Side-chain swaps in a minibinder against Pseudomonas HxsD

The surface covered by this 94-residue minibinder was a partly hydrophobic helix and the neighbouring loops of HxsD, a His-Xaa-Ser system protein from Pseudomonas. Every structure and binding effect described here was predicted computationally, and none was measured.

Target sequence: MSHEYRLVFPNILTARCLMSALRVSEYCVRADQEFVYLKDCVSKTEANYDARLSYDDQNSLWLEVNLRSLALYDLVRTALDNEPYKCLSDGEINEEVALSEAFQLRNLHIPGQEI

Starting binder: SEELKELLKKIVEENKDYLKKQGKEDLLKEIEAFLGEEEGEESDYRYEALSEEFAKEMGMSKEDVINKLEKAQEKGFGLVVIELMADKLKKLKQ

Structure prediction before any mutation:
């Protein structure tokens, strides 16, 4: 099983807008009414996608991440545009984690002199 | 409410050419017919019911709904708002 997370939003509009933005993204390789499949353009895997989002409840989405990807993290973060959300790890105890952790990024350091 | 009605009219007007290009003219005609209804007790009731459905689904006050929908349009998500409106109009019909 891949790494799965639940994105929880304050309302359905935020969830629908995120899916809409991702569906038209250059990283979207497939989408239907339920799923959006994303692939990092530099992905070296043979997998058909590197991340997938799908509807869970009115205010929540499932996020599956199969590969470390700064690009897909930046895509999702930018599409959220500072809207509030929670990223919950899958399991009985829904522990809140950073979105960067979902994309397997250790300490996301914002630009400047960092490598 | 009157604010919701005016906001939805603005959103539809700003997105109608896009809806036509996407082959959604039937959806557009239904929404324009609803928005073009003459003022009256029945029309006011429908807008109040629509406002209540948005508030319920979004988990916020009617005033906050208007602000959120306006921001969504400003960010280019007018089609999402129109599709949510269409869903609620379908519910209100029965």
């Amino acid at each position: 099983m891949s790494h799965e997370y639940r994105l929880v939003f304050p309302n359905i509009l935020t969830a629908r807008c995120l899916m809409s933005a991702l569906r038209v993204s250059e990283y979207c390789v497939r989408a239907d009414q339920e799923f959006v499949y994303l692939k990092d353009c530099v992905s070296k895997t043979e997998a058909n996608y590197d991340a997938r989002l799908s509807y869970d409840d009115q205010n929540s989405l499932w996020l599956e991440v199969n590969l470390r990807s700064l690009a897909l993290y930046d895509l999702v973060r930018t599409a959220l545009d500072n809207e509030p959300y929670k990223c919950l790890s899958d399991g009985e105890i829904n522990e809140e984690v950073a979105l960067s952790e979902a994309f397997q990024l250790r300490n996301l350091h914002i630009p400047g002199q960092e490598i | 409410s009157e604010e919701l009605k005016e906001l939805l009219k603005k959103i539809v007007e700003e997105n109608k050419d896009y809806l036509k290009k996407q082959g959604k003219e039937d959806l557009l005609k239904e929404i324009e017919a609803f928005l073009g209804e003459e003022e009256g007790e029945e029309s006011d009731y429908r807008y109040e019911a629509l406002s209540e459905e948005f508030a319920k689904e979004m988990g916020m006050s009617k005033e906050d709904v208007i602000n959120k929908l306006e921001k969504a349009q400003e960010k280019g998500f007018g089609l999402v708002v129109i599709e949510l409106m269409a869903d609620k109009l379908k519910k209100l019909k029965q």

Initially, Glu57, Met58 and Met60, in and just after binder helix 3, lay against the target stretch from Asn11 to Leu13. On binder helix 4, Ala72 touched target Leu13, while Lys68 and Lys75 faced the target's acidic Asp81 and Glu83. Binder helix 5 laid Phe77, Val80 and Leu84 along the target helix from Ile12 to Ala21. Each variant was made from the best design so far, called the template, and compared with it.

E3K + K68R came out ahead in the prediction. Binder Arg68 kept lysine's salt bridge to target Glu83, and also rested against target Leu13 and hydrogen-bonded to Thr14, although binder Lys75 lost its own bridge to Glu83. Binder position 3 made no lasting contact, so arginine's reach and extra hydrogen-bond donors were a plausible but unisolated explanation. Both swaps entered the template.

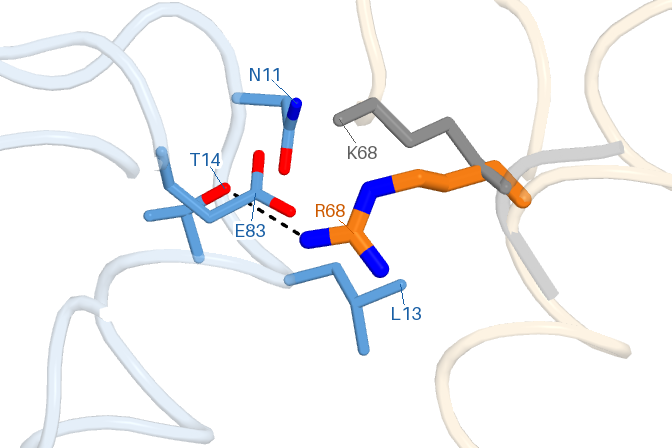
K68R beside target Leu13, Thr14 and Glu83, with the old side chain gray, the new one orange and target residues blue. Only one of the repeated predictions is pictured each time, with dashes for its possible hydrogen bonds; the description keeps to bonds found in a majority of the models.

E57K + M58I + K62I + R68P gave a large predicted loss, and the binder could not be placed reliably. Proline could not reproduce binder Arg68's polar contacts and may have disrupted helix 4, but the side chains covering target Asn11 to Leu13 had also changed.

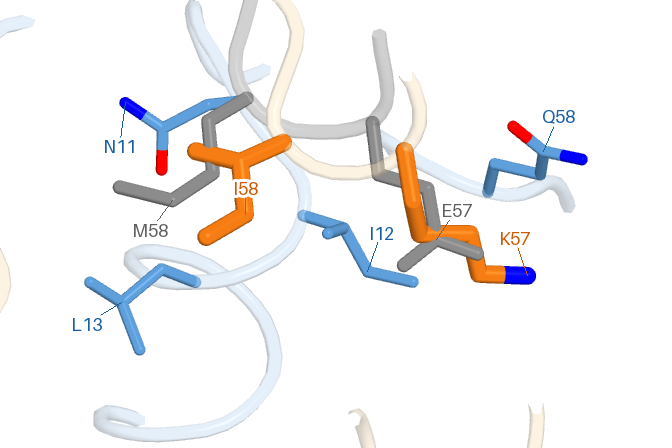
M58I and E57K near target Asn11, Ile12, Leu13 and Gln58.

E32R + R68M + F77R + K88L fell far behind in the prediction, leaving no dependable pose. Methionine removed the charge that had paired with target Glu83, and arginine replaced a ring that had covered target Cys17, Ser20 and Ala21. Either could have hurt; binder positions 32 and 88 had lain outside the interface.

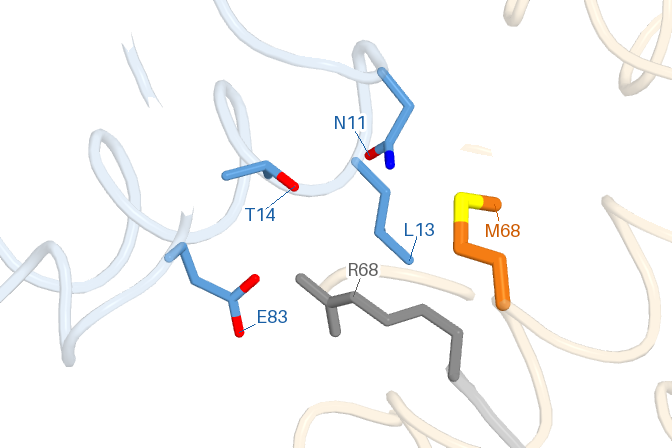
R68M beside target Leu13, Thr14 and Glu83.

With M58I + A72I, the predicted loss was large and the binder's placement uncertain. Both original residues had touched target Leu13. Branched isoleucine may have fitted poorly where a flexible methionine or a small alanine had sat.

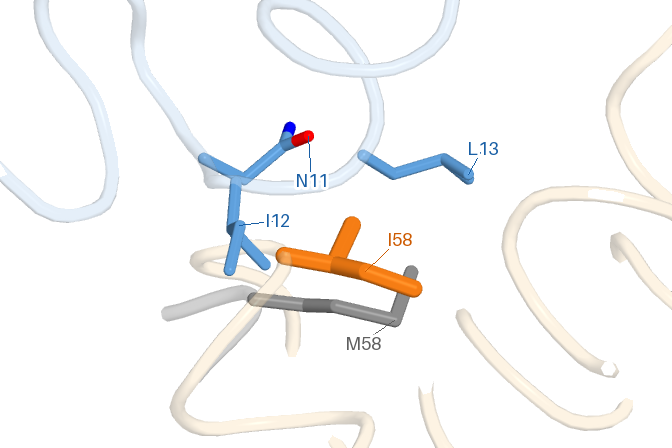
M58I overlaid on the template's pose, with target Asn11, Ile12 and Leu13.

K71R produced a predicted gain and was carried forward. Lys71, on binder helix 4, had had no consistent partner, whereas arginine formed a salt bridge with target Glu83. The charge was unchanged, suggesting that the longer side chain and its broad guanidinium group reached the carboxylate more readily.

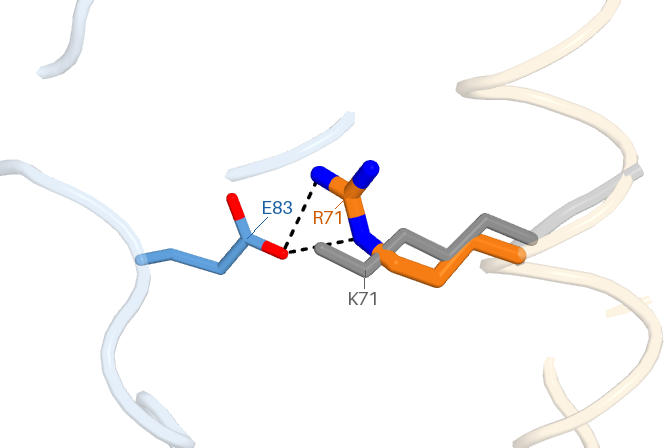
K71R and target Glu83.

M60R + R68E + L69Y + A72G came out far behind in the prediction, with no trustworthy arrangement of the complex. Glutamate at binder position 68 would probably repel target Glu83. Beside target Leu13, tyrosine added bulk and glycine removed a packing methyl group, so several causes were possible.

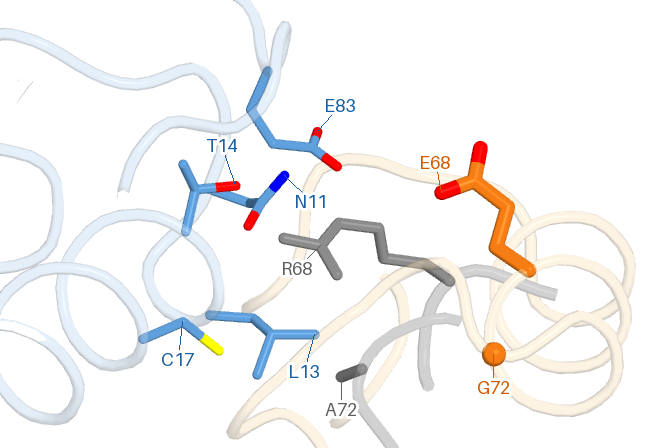
R68E and A72G overlaid on the template's pose, with target Leu13, Thr14, Cys17 and Glu83.

Q22S + E42P + E57L + M58F brought a predicted loss. Binder Leu57 still touched target Ile12, and binder Phe58 added Ile12 to methionine's contacts with target Asn11 and Leu13. The other swaps lay outside the interface. The contacts did not explain the loss.

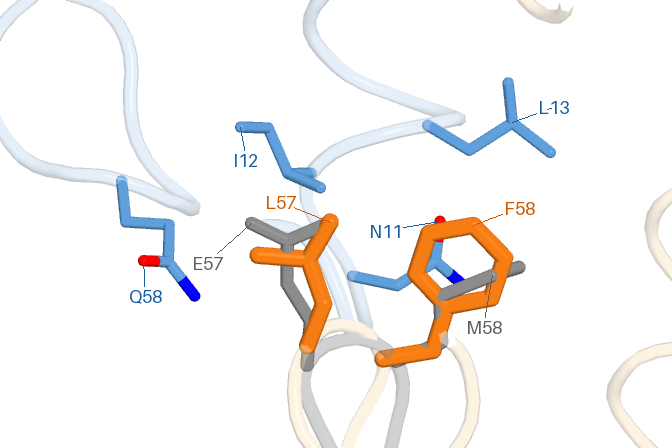
M58F and E57L near target Asn11, Ile12, Leu13 and Gln58.

L84E caused a large predicted loss. Leu84, on binder helix 5, had nestled against target Ile12 and Leu13; glutamate instead formed a salt bridge with target Arg16. Binder Glu57, Met58 and Ala72 also lost touch with target Ile12, Asn11 and Leu13, respectively. An ion pair apparently could not replace hydrophobic packing that helped seat the surrounding interface.

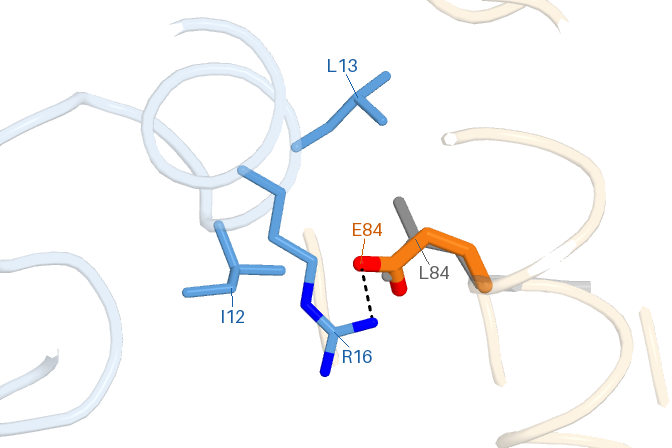
L84E with target Ile12, Leu13 and Arg16.

M58Y + R68A finished far behind in the prediction and could not be positioned with confidence. Alanine was too short to retain binder Arg68's contacts with target Leu13, Thr14 and Glu83, while tyrosine may have crowded target Asn11 and Leu13.

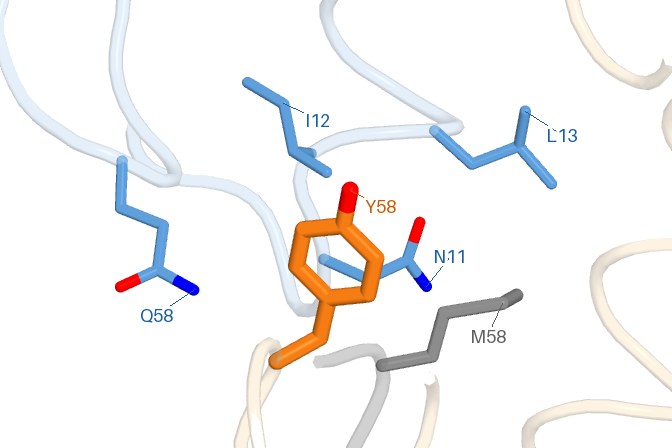
M58Y near target Asn11, Ile12, Leu13 and Gln58.

E37I + A55I + Q73R + F77H came out ahead in the prediction and became the template. Of these binder positions, only 77 touched the target: histidine stayed against Cys17 but gave up Ser20 and Ala21. Binder Val81 gained contact with target Leu13 as binder Ala72 lost it, and binder Arg68 settled against target Glu83. This suggested a small reseating of the interface, attributable to no single swap.

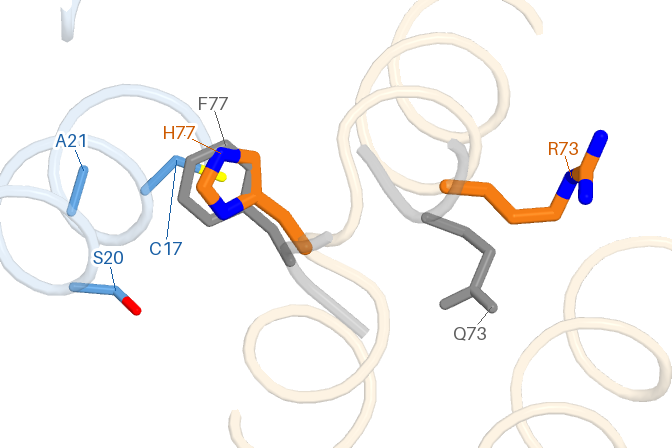
F77H and Q73R, with target Cys17, Ser20 and Ala21.

L7V + R46S + K75H + K88E yielded a predicted gain, and all four swaps were kept. On binder helix 4, His75 remained against target Asp81 without lysine's salt bridge, while binder His77 gained a hydrogen bond to that aspartate. The exchange may have helped, although the other swaps could have contributed without touching the target.

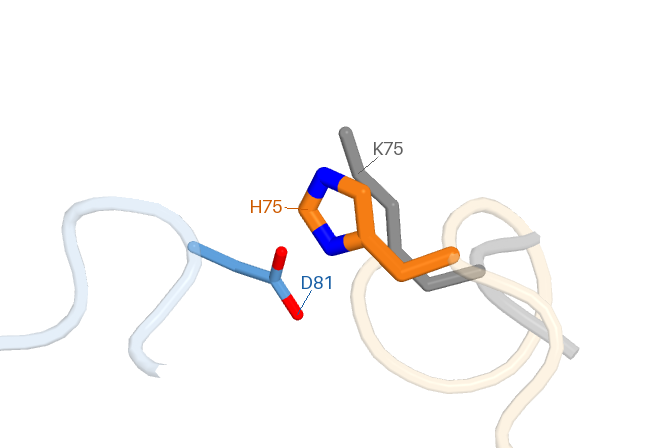
K75H and target Asp81.

H77W put the variant far behind in the prediction. Tryptophan covered target Cys17, Ser20 and Ala21 but lost histidine's hydrogen bond to target Asp81, which bonded to binder His75 instead. The bulky ring may have fitted awkwardly despite its wider coverage.

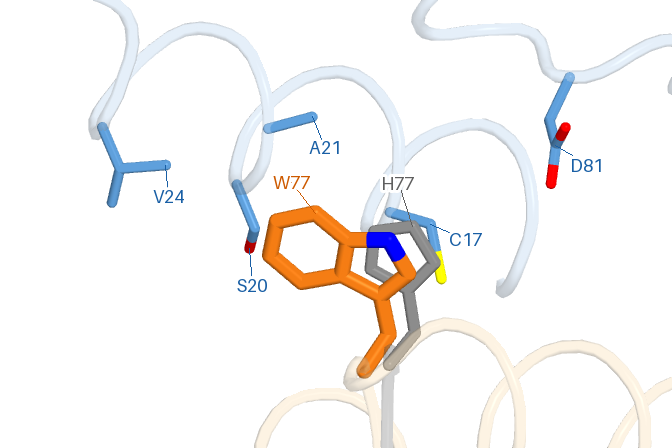
H77W among target Cys17, Ser20, Ala21, Val24 and Asp81.

E57M + H77M came out about level in the prediction, so the template stood. Binder Met57 still touched target Ile12 but lacked glutamate's hydrogen bond to target Gln58. Binder Met77 lay against target Cys17 and Ala21, and binder His75 again took over the bond to target Asp81. The His77 hydrogen bond thus seemed dispensable, pointing to size or shape as tryptophan's problem.

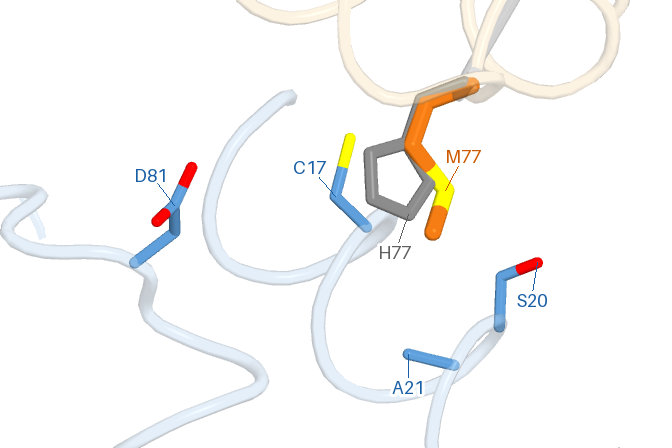
H77M among target Cys17, Ser20, Ala21 and Asp81.

For E57R + M58R + R68E + H75M, the prediction showed a large loss and no reliable pose. The swaps put positive charges where the binder had met the target's hydrophobic Ile12 and Leu13, and a negative charge where it had met target Glu83. Both looked like chemical mismatches, though their effects could not be separated.

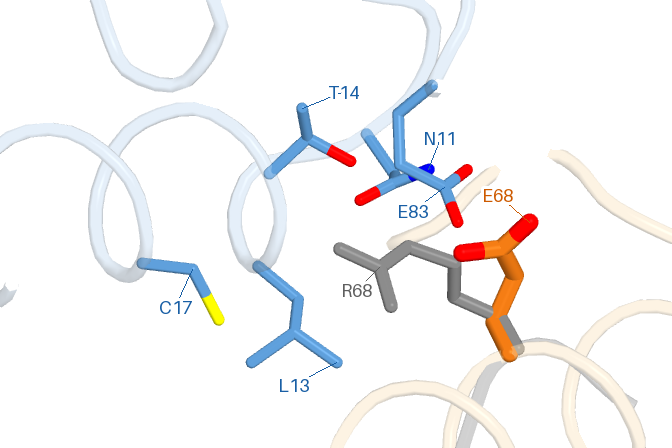
R68E overlaid on the template's pose, with target Leu13, Thr14 and Glu83.

R68K + R73Q + H75K + H77K led to a large predicted loss. Binder Lys68 kept arginine's partners, though with less packing against target Glu83. Binder Lys75 bridged to target Asp81, and binder Lys77 touched target Cys17 without bonding to Asp81. Elsewhere, binder Arg71 lost its bridge to Glu83, and binder Glu57 left target Ile12. Positive charge alone seemed insufficient for this acidic patch.

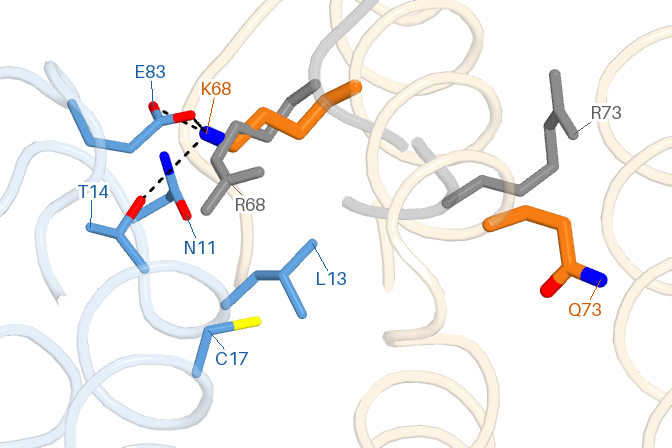
R68K and R73Q, with target Leu13, Thr14, Cys17 and Glu83.

M60L came out behind in the prediction and was dropped. In the loop after binder helix 3, leucine touched target Asn11 just as methionine had, so the contacts left the difference unexplained.

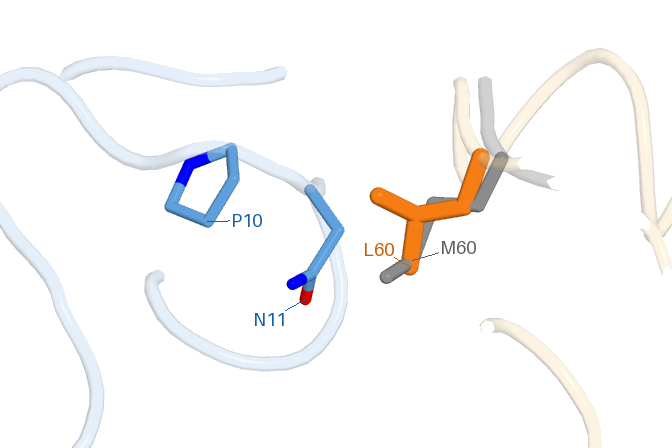
M60L beside target Pro10 and Asn11.

The best design overall carried E3K + L7V + E37I + R46S + A55I + K68R + K71R + Q73R + K75H + F77H + K88E. It came out far ahead of the starting binder in the prediction, with a confidently modelled interface.

Final binder: SEKLKEVLKKIVEENKDYLKKQGKEDLLKEIEAFLGIEEGEESDYSYEALSEEFIKEMGMSKEDVINRLERAREHGHGLVVIELMADELKKLKQ

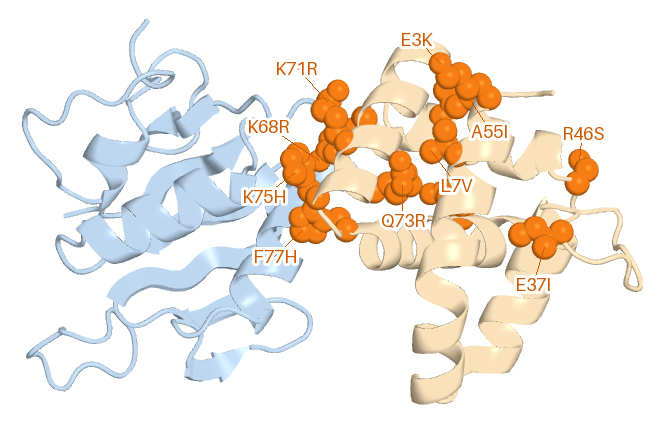
The final complex, with the target pale blue, the binder pale orange and side chains that differ from the start as orange spheres.

The predictions favored hydrophobic cover for the target helix. Binder Val80, Val81 and Leu84 together covered target Ile12, Leu13, Arg16 and Cys17, and binder Asp87 paired with Arg16 without sacrificing that packing. Methionine was favored at binder positions 58 and 60, beside target Asn11, although position 58 was only ever changed alongside other swaps.

At the target's acidic patch, the predictions favored binder arginines at 68 and 71 facing Glu83, and the best design had histidines at 75 and 77 facing Asp81. Methionines at binder positions 57 and 77 were tolerated together. Single swaps argued against glutamate at binder position 84, tryptophan at 77 and leucine at 60. Combined swaps argued, less specifically, against replacing binder Arg68, Met58 or Ala72, or putting lysine or arginine at 77.